Designing a helical minibinder for a WXG100 protein

The starting design is an 86-residue minibinder that lays two helices along a helical target, a WXG100 family type VII secretion target from Chloroflexota.

Target sequence: MTEITVVDFNATESGAMTLIDVFENLQKQIAMIAFAMDHISETGRGEWIEALQDDMENLMDQIDNASVVAVELSEFLLNMVVTFRGYLTVDDDFGEDF

Starting binder sequence: SINKELRRMVEEAAEQLEREVRENAGGNPELLRKVEEAKEAFLSIIDRVERIQKKLAAFRKEQGEADGGEEEEEEEEEEEEEEEEQ

Co-folded model of the target and the binder:
């Protein structure tokens, strides 16, 4: 087996991007929930709506926490990829497309 | 259901990242812990989203309105997945 080939950079990046995709989908679902809750608030029953709003606030806190964790993990993994690339390409950077 | 698919994606991504850390970063325990932490954070979020969606659907049924998020198919999860919600 090759030497560690290090790091299958594509696989690592792919896993991180999958988590980002999940996070983005969750954000979209949360926006739809917030929109629905606005409608219910107009017609609402006080205690039921308060419990639901409290649950939503907890969700937003969980999202904030998860986004911090996801960003830290992504930066850590990507920093690992960039560091290996820096060691392999001595000088570089040119010729990107566009 | 989309929540079931999202859970699957999170679990698969976490397993893939853990495998990469073990094979290519020496099994760095801090990285493994961060992968696990991210997995659990995402799964917990998905669980809460689903619970809120069920509460909203129940509330709208009680008012006699069928809503655009109706039913989402919580078909099989109710019996196995446990009843996190009330």
């Amino acid at each position: 087996m090759t030497e560690i080939t290090v790091v299958d950079f594509n696989a690592t990046e792919s896993g991180a991007m999958t988590l980002i995709d999940v996070f983005e989908n969750l954000q979209k679902q949360i926006a739809m929930i917030a929109f629905a809750m606005d409608h219910i608030s107009e017609t609402g029953r006080g205690e039921w709506i308060e419990a639901l709003q409290d649950d939503m606030e907890n969700l937003m806190d969980q999202i904030d926490n998860a986004s911090v964790v996801a960003v830290e993990l992504s930066e850590f993994l990507l920093n690992m990829v960039v560091t290996f690339r820096g060691y392999l390409t001595v000088d570089d950077d040119f010729g990107e497309d566009f | 259901s989309i929540n079931k698919e999202l859970r699957r994606m999170v679990e698969e991504a976490a397993e893939q990242l853990e495998r990469e850390v073990r094979e290519n970063a020496g099994g760095n325990p801090e990285l493994l812990r961060k992968v696990e932490e991210a997995k659990e954070a995402f799964l917990s979020i998905i669980d809460r989203v689903e619970r809120i969606q069920k509460k909203l659907a129940a509330f709208r049924k009680e008012q006699g309105e069928a809503d655009g998020g109706e039913e989402e198919e919580e078909e099989e999860e109710e019996e196995e997945e446990e009843e996190e919600e009330q």

Binder helix 1 covers target T18, L19 and V22. The longer helix 2 follows a nonpolar strip from target F76 and L73, past L26, L59 and I33, to I40 and W48, forming salt bridges with target E72 and D55 along the way. All structures and binding effects described here come from computation rather than measurement. Mutations are always in the binder, and each variant is compared with the parent, the best design up to that point.

1. Q: What happens when the starting design takes E20F, A25E, F59K and R60F? A: Predicted binding hardly changes, and the parent stays. F20 removes a negative charge near target D8 and lies against D8 and T12, while loop position 25 still only grazes target M80. In helix 2, K59 keeps target W48 but loses I40, which F60 picks up along with A36. Binder Q16 also loses its hydrogen bond to the backbone of target A11. Gains and losses may cancel.

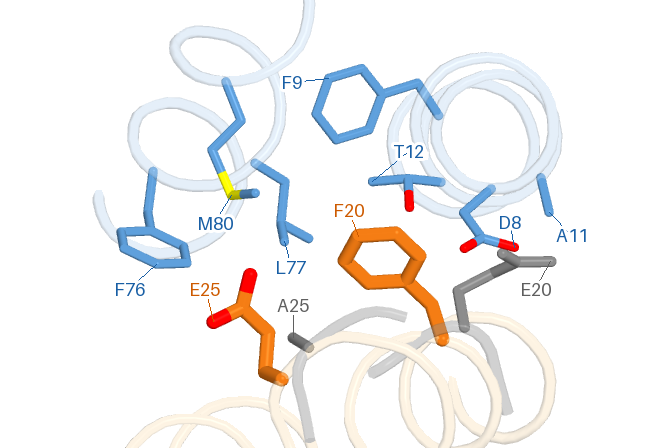
E20F and A25E with target D8, T12 and M80; old side chains are gray, new ones orange and target residues blue. Only one of the repeated predictions is pictured each time, with dashes for its possible hydrogen bonds; the text goes by what most predictions agree on, which may be fewer bonds.

2. Q: What does I2L do at the start of helix 1? A: It is predicted to bind about as well as the parent and is not kept. Isoleucine only brushes target N25 and Q29, whereas leucine settles against Q29. Reshaping a nonpolar group beside these polar residues apparently matters little.

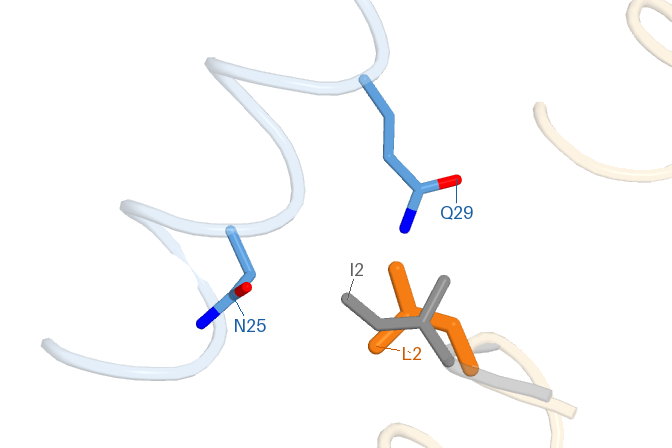
I2L with target N25 and Q29.

3. Q: How do N3F, K34R and R48L fare together? A: They bring a predicted loss, and the binder can no longer be placed reliably. In the parent, N3 grazes target Q29, K34 pairs with target E72, and R48 forms a salt bridge with target D55 and a hydrogen bond with Q62. Leucine can make neither of those bonds, but the three mutations cannot be separated here.

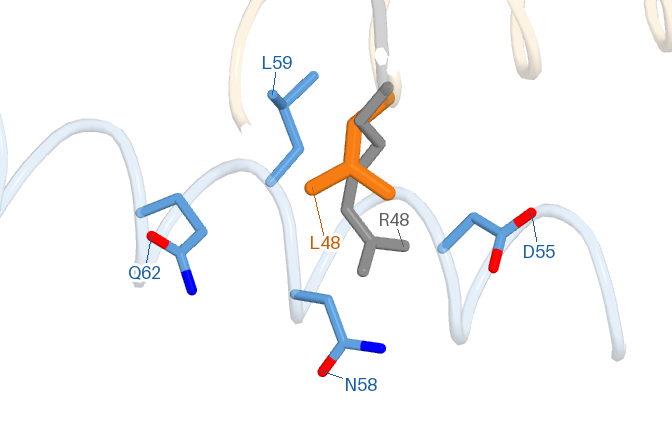
R48L with target D55, N58, L59 and Q62.

4. Q: What about R48T alone? A: This variant is predicted to bind more tightly and becomes the parent. Threonine gives up the salt bridge to target D55 but still touches L59 and hydrogen-bonds to Q62. Binder S44 loses its own bond to Q62, while binder L56, A58 and F59 gain contacts with target A36, W48 and R45, respectively. A short polar side chain may let helix 2 seat better, and the lost salt bridge alone seems unlikely to explain variant 3.

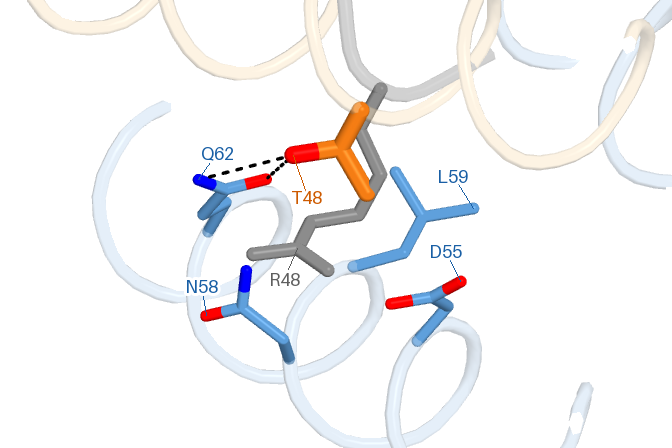
R48T with target D55, N58, L59 and Q62.

5. Q: Where do A13L, K55Y and R60E lead? A: To a large predicted loss, with no trustworthy model of the complex. The parent's A13 sits against target T18 and L19, where leucine might not fit. K55 touches target L52 and pairs with D55, a charge match that tyrosine cannot offer. R60 has no stable contact to lose. Crowding or the missing charge could be responsible.

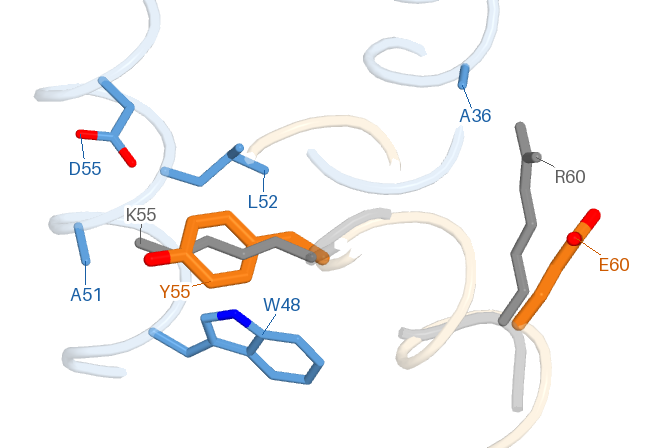
K55Y and R60E with target A36, W48, L52 and D55.

6. Q: What follows from I2N, F42D and I52Y? A: The variant is predicted to bind far more weakly, and its placement is uncertain. Binder I2 is peripheral, but F42 lies against target L19, V22 and F23, and I52 nestles among target I33, D55, M56 and L59. Aspartate would put charge into one nonpolar patch, and tyrosine could crowd the other.

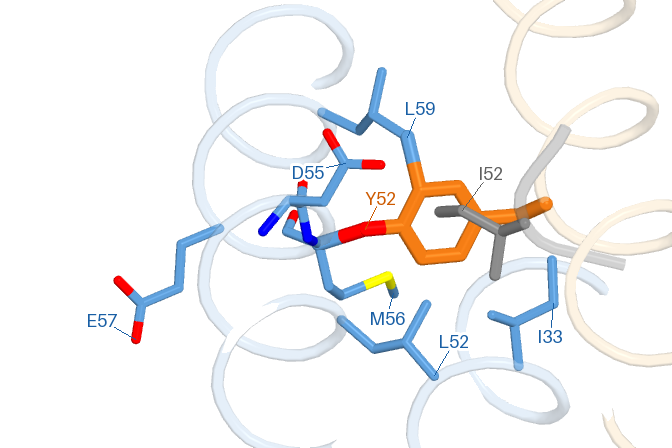
I52Y with target I33, D55, M56 and L59.

7. Q: And I52E by itself? A: The predicted loss is large, again without a dependable binding arrangement. This time the effect belongs to one position. Glutamate would replace isoleucine's hydrocarbon with a negative charge among target I33, M56 and L59, next to the already negative D55. Burying that charge is probably costly.

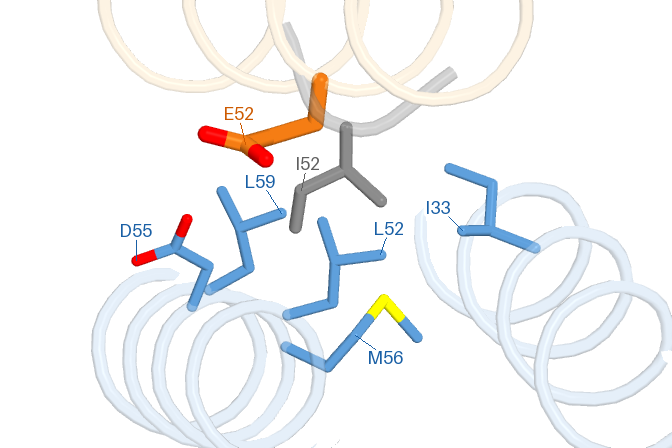
I52E with target I33, D55, M56 and L59.

8. Q: What comes of A41F, S44L, Q53H and E76F? A: Binding is predicted to weaken. F41 extends from target A66 to N65 and V69, L44 leans on target Q62, and H53 keeps the hydrogen bond to target Q29 while adding I33. Binder position 76 stays clear of the target. Binder L56 loses target A36, but the mostly added contacts do not readily explain the result.

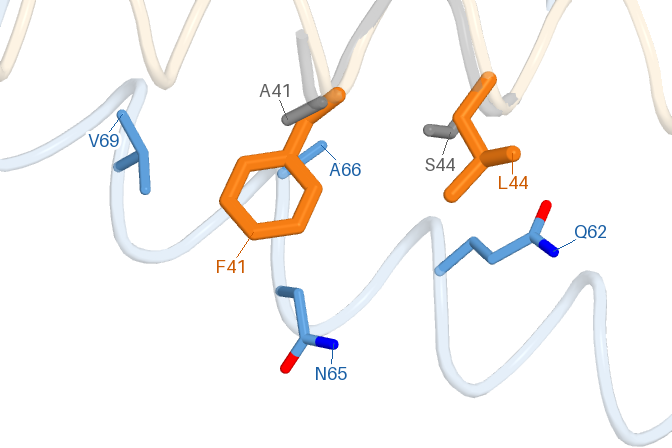
A41F and S44L with target Q62, N65, A66 and V69.

9. Q: How does the parent respond to E20D, I45A and Q53F? A: With a predicted gain, so all three are carried forward. The shorter D20 keeps a hydrogen bond to target T12 and, in this model, avoids the negative D8. A45 only skims target L26, Q62 and I63, which isoleucine pressed against. F53 trades a hydrogen bond to target Q29 for contact with Q29, M32 and I33. Less repulsion, less crowding or more nonpolar burial could each contribute.

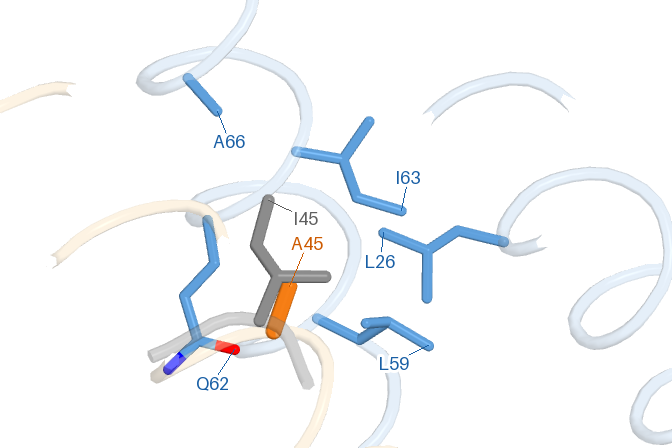
I45A with target L26, L59, Q62 and I63.

10. Q: What is the effect of Q16L in helix 1? A: Predicted binding is essentially level, and the parent remains. Glutamine and leucine both rest on target G15. Q16 has already lost its hydrogen bond to the target backbone in this parent, so its amide probably has little to contribute.

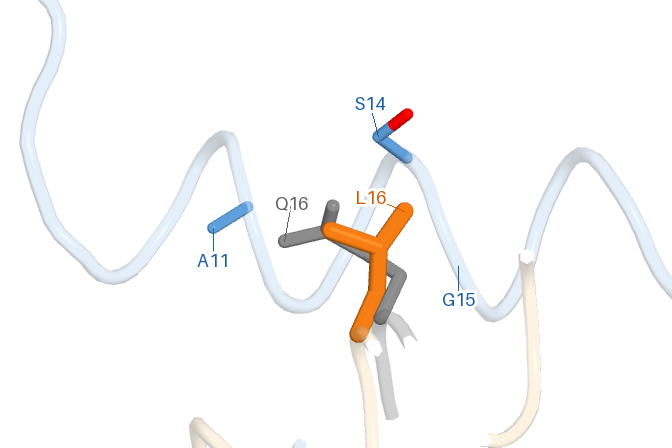
Q16L with target A11, S14 and G15.

11. Q: And S44L in helix 2? A: There is no clear predicted change, so it is left behind. Leucine meets target Q62 as serine does, and binder I46 regains contact with target L26. Extra hydrocarbon against a polar glutamine seems to offer little, and S44L alone is unlikely to account for variant 8.

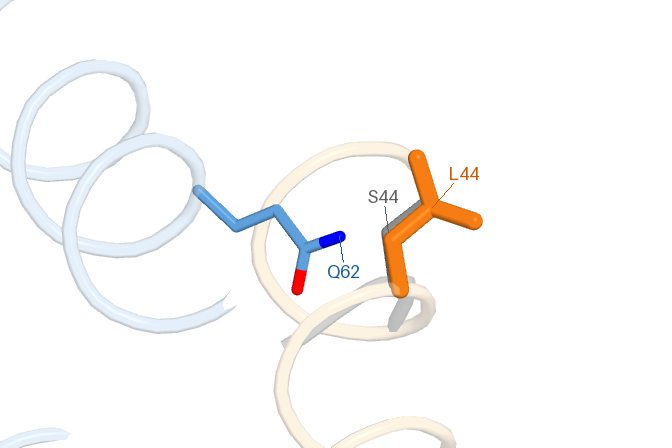
S44L with target Q62.

12. Q: What results from A25G, L31I, A41P and A58K? A: This variant is predicted to bind more weakly. G25 remains off the interface, I31 keeps target F76, K58 keeps target W48, and P41 adds target N65 to A66. These contacts hardly explain a loss. Proline lacks the backbone hydrogen that a helix uses for bonding, so strain in helix 2 is one possibility.

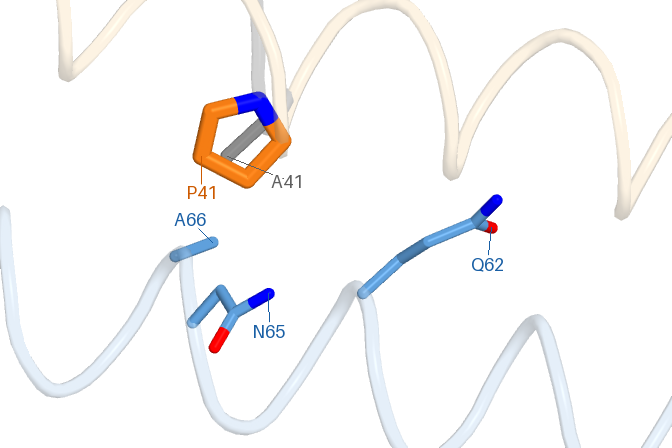
A41P with target Q62, N65 and A66.

13. Q: How do F53Q, A58R and Q63L compare with the parent? A: They come out about even in predicted binding and are not adopted. Q53 restores the hydrogen bond to target Q29 but releases M32 and I33. R58 leaves target W48, while L63 exchanges a hydrogen bond to target H39 for contact with T43 and W48. Binder E62 loses its salt bridge to target R45. Either the changes compensate, or phenylalanine at 53 matters only modestly.

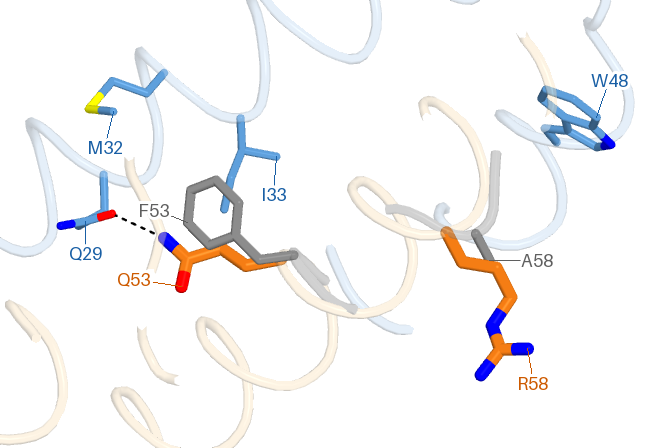
F53Q and A58R with target Q29, M32, I33 and W48.

14. Q: What do E37D, I52G and E62D produce? A: A large predicted loss. Each shortens a side chain. D37 no longer reaches target V69, and D62 loses the salt bridge to target R45 and the hydrogen bond to W48. G52 leaves the patch around target I33 and M56 nearly bare and may loosen the helix. Variant 7 makes position 52 a likely contributor, though it is not isolated here.

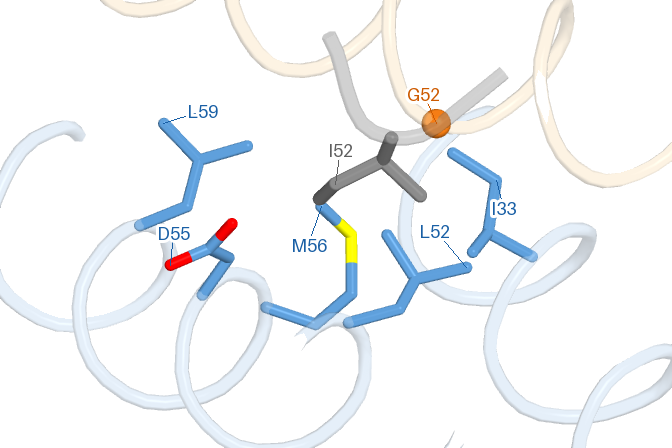
I52G with target I33, D55, M56 and L59.

15. Q: What happens with V21E, A25G, R51Y and F59M? A: Weaker binding is predicted. Binder positions 21 and 25 have no lasting target contact before or after. Y51 touches target D55 but cannot preserve arginine's salt bridge, and M59 keeps target I40 and W48 while exchanging R45 for L52. The lost charge pair is a plausible cause, as is a less stable binder fold.

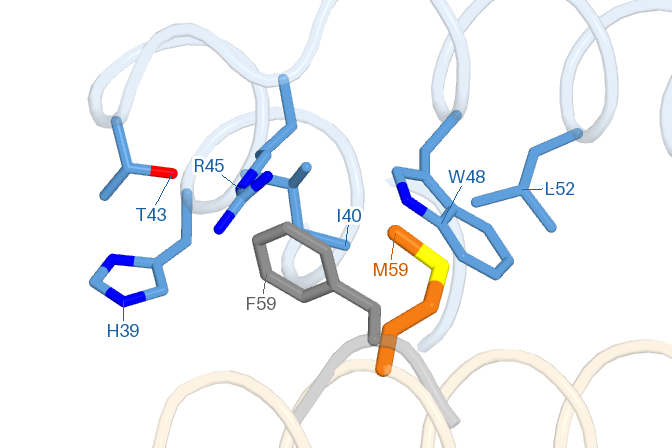
F59M with target I40, R45, W48 and L52.

16. Q: How does the combination Q16L, L17M, L31A and V35I perform? A: It is predicted to bind more tightly and becomes the parent. M17 reaches beyond target G15 to L19 and L73, while L16 only grazes target A11. I35 keeps target L73, and A31 keeps F76, which binder E30 and K34 now also touch. Flexible methionine may fill a nonpolar gap while alanine makes room around F76. Q16L was neutral alone, which points toward the other mutations without singling one out.

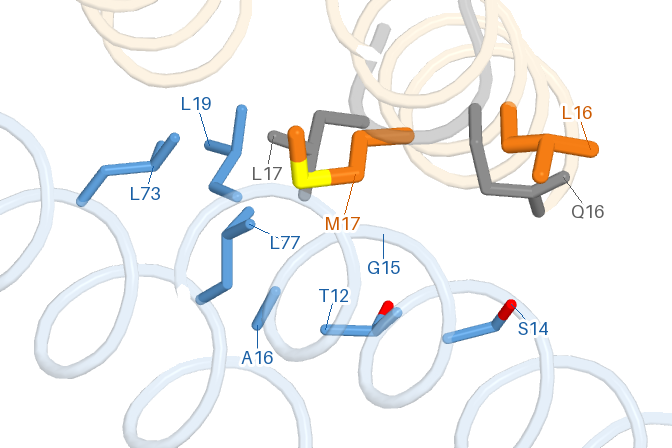
L17M and Q16L with target G15, L19 and L73.

17. Q: What about D20I, V49F, R51H and E62M? A: Predicted binding falls sharply, and no reliable complex emerges. The mutations remove the side chains behind the parent's hydrogen bond from D20 to target T12 and its salt bridges from R51 to target D55 and from E62 to target R45. Phenylalanine may also be too large for the place V49 occupies against target Q29 and L59.

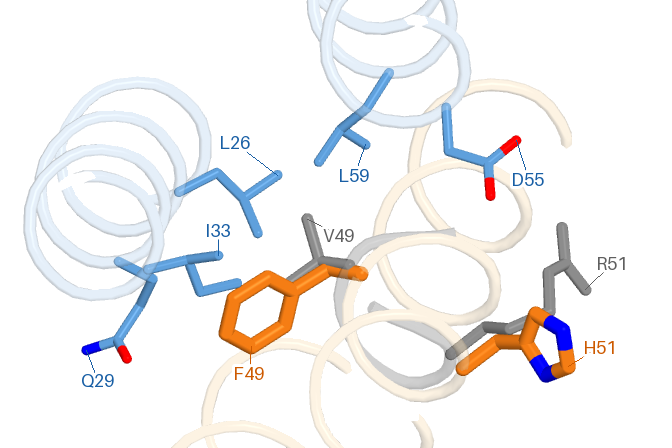
V49F and R51H with target Q29, D55 and L59.

18. Q: What does K34R do on its own? A: Predicted binding stays much the same, and the parent is retained. Arginine keeps lysine's contacts with target L73 and F76 and adds a salt bridge to E72. Competition from water may limit that pair's value. Although the parent differs, this suggests K34R did not drive the loss in variant 3.

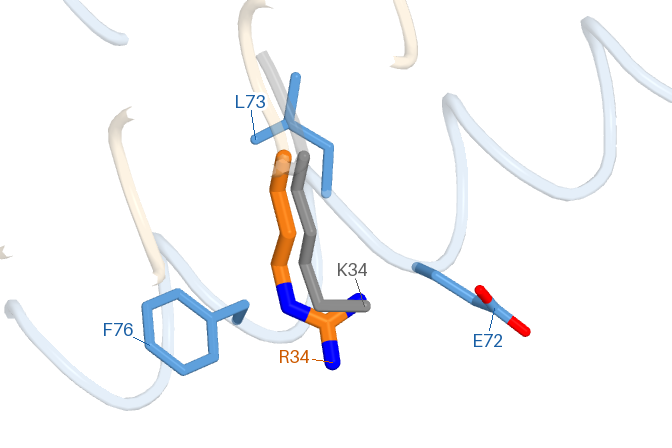
K34R with target E72, L73 and F76.

The best design overall is variant 16, which carries Q16L, L17M, E20D, L31A, V35I, I45A, R48T and Q53F. It is predicted to bind far more tightly than the starting design, with a confidently modelled interface.

Final binder sequence: SINKELRRMVEEAAELMERDVRENAGGNPEALRKIEEAKEAFLSAIDTVERIFKKLAAFRKEQGEADGGEEEEEEEEEEEEEEEEQ

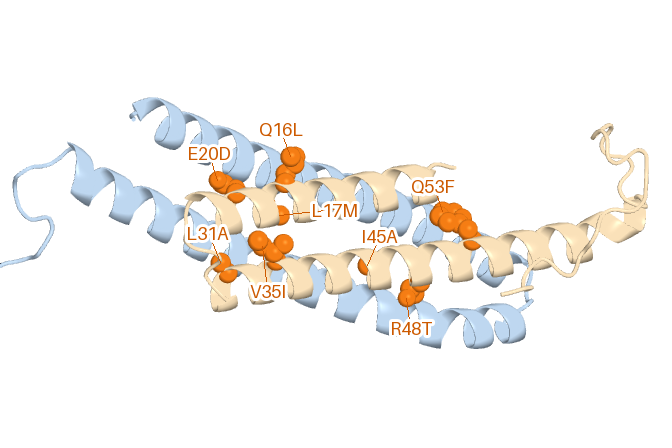
The whole final complex, with the target pale blue, the binder pale orange and side chains that differ from the start as orange spheres.

What does this target want from a binder? The predictions favor nonpolar side chains fitted to its long hydrophobic strip. The clearest case is isoleucine at binder position 52, against target I33, M56 and L59. Binder F42 covers target L19, V22 and F23, and M17 and I35 meet target L73, although none of these was changed alone. The favored design also has small residues at binder positions 13, 31, 41 and 45, and short, polar threonine at 48 beside target Q62, the only gain traced to a single mutation.

Around that core, the predictions favor keeping positive binder residues at 51 and 55 for target D55, and glutamate at 62 for target R45 and W48, though this evidence comes from combined mutations. They argue against charge at binder position 52 and, less directly, against glycine or tyrosine there, charge at 42, proline at 41 and bulk at 13 or 49. Leucine at 2, 16 or 44 and arginine at 34 each bring little predicted benefit.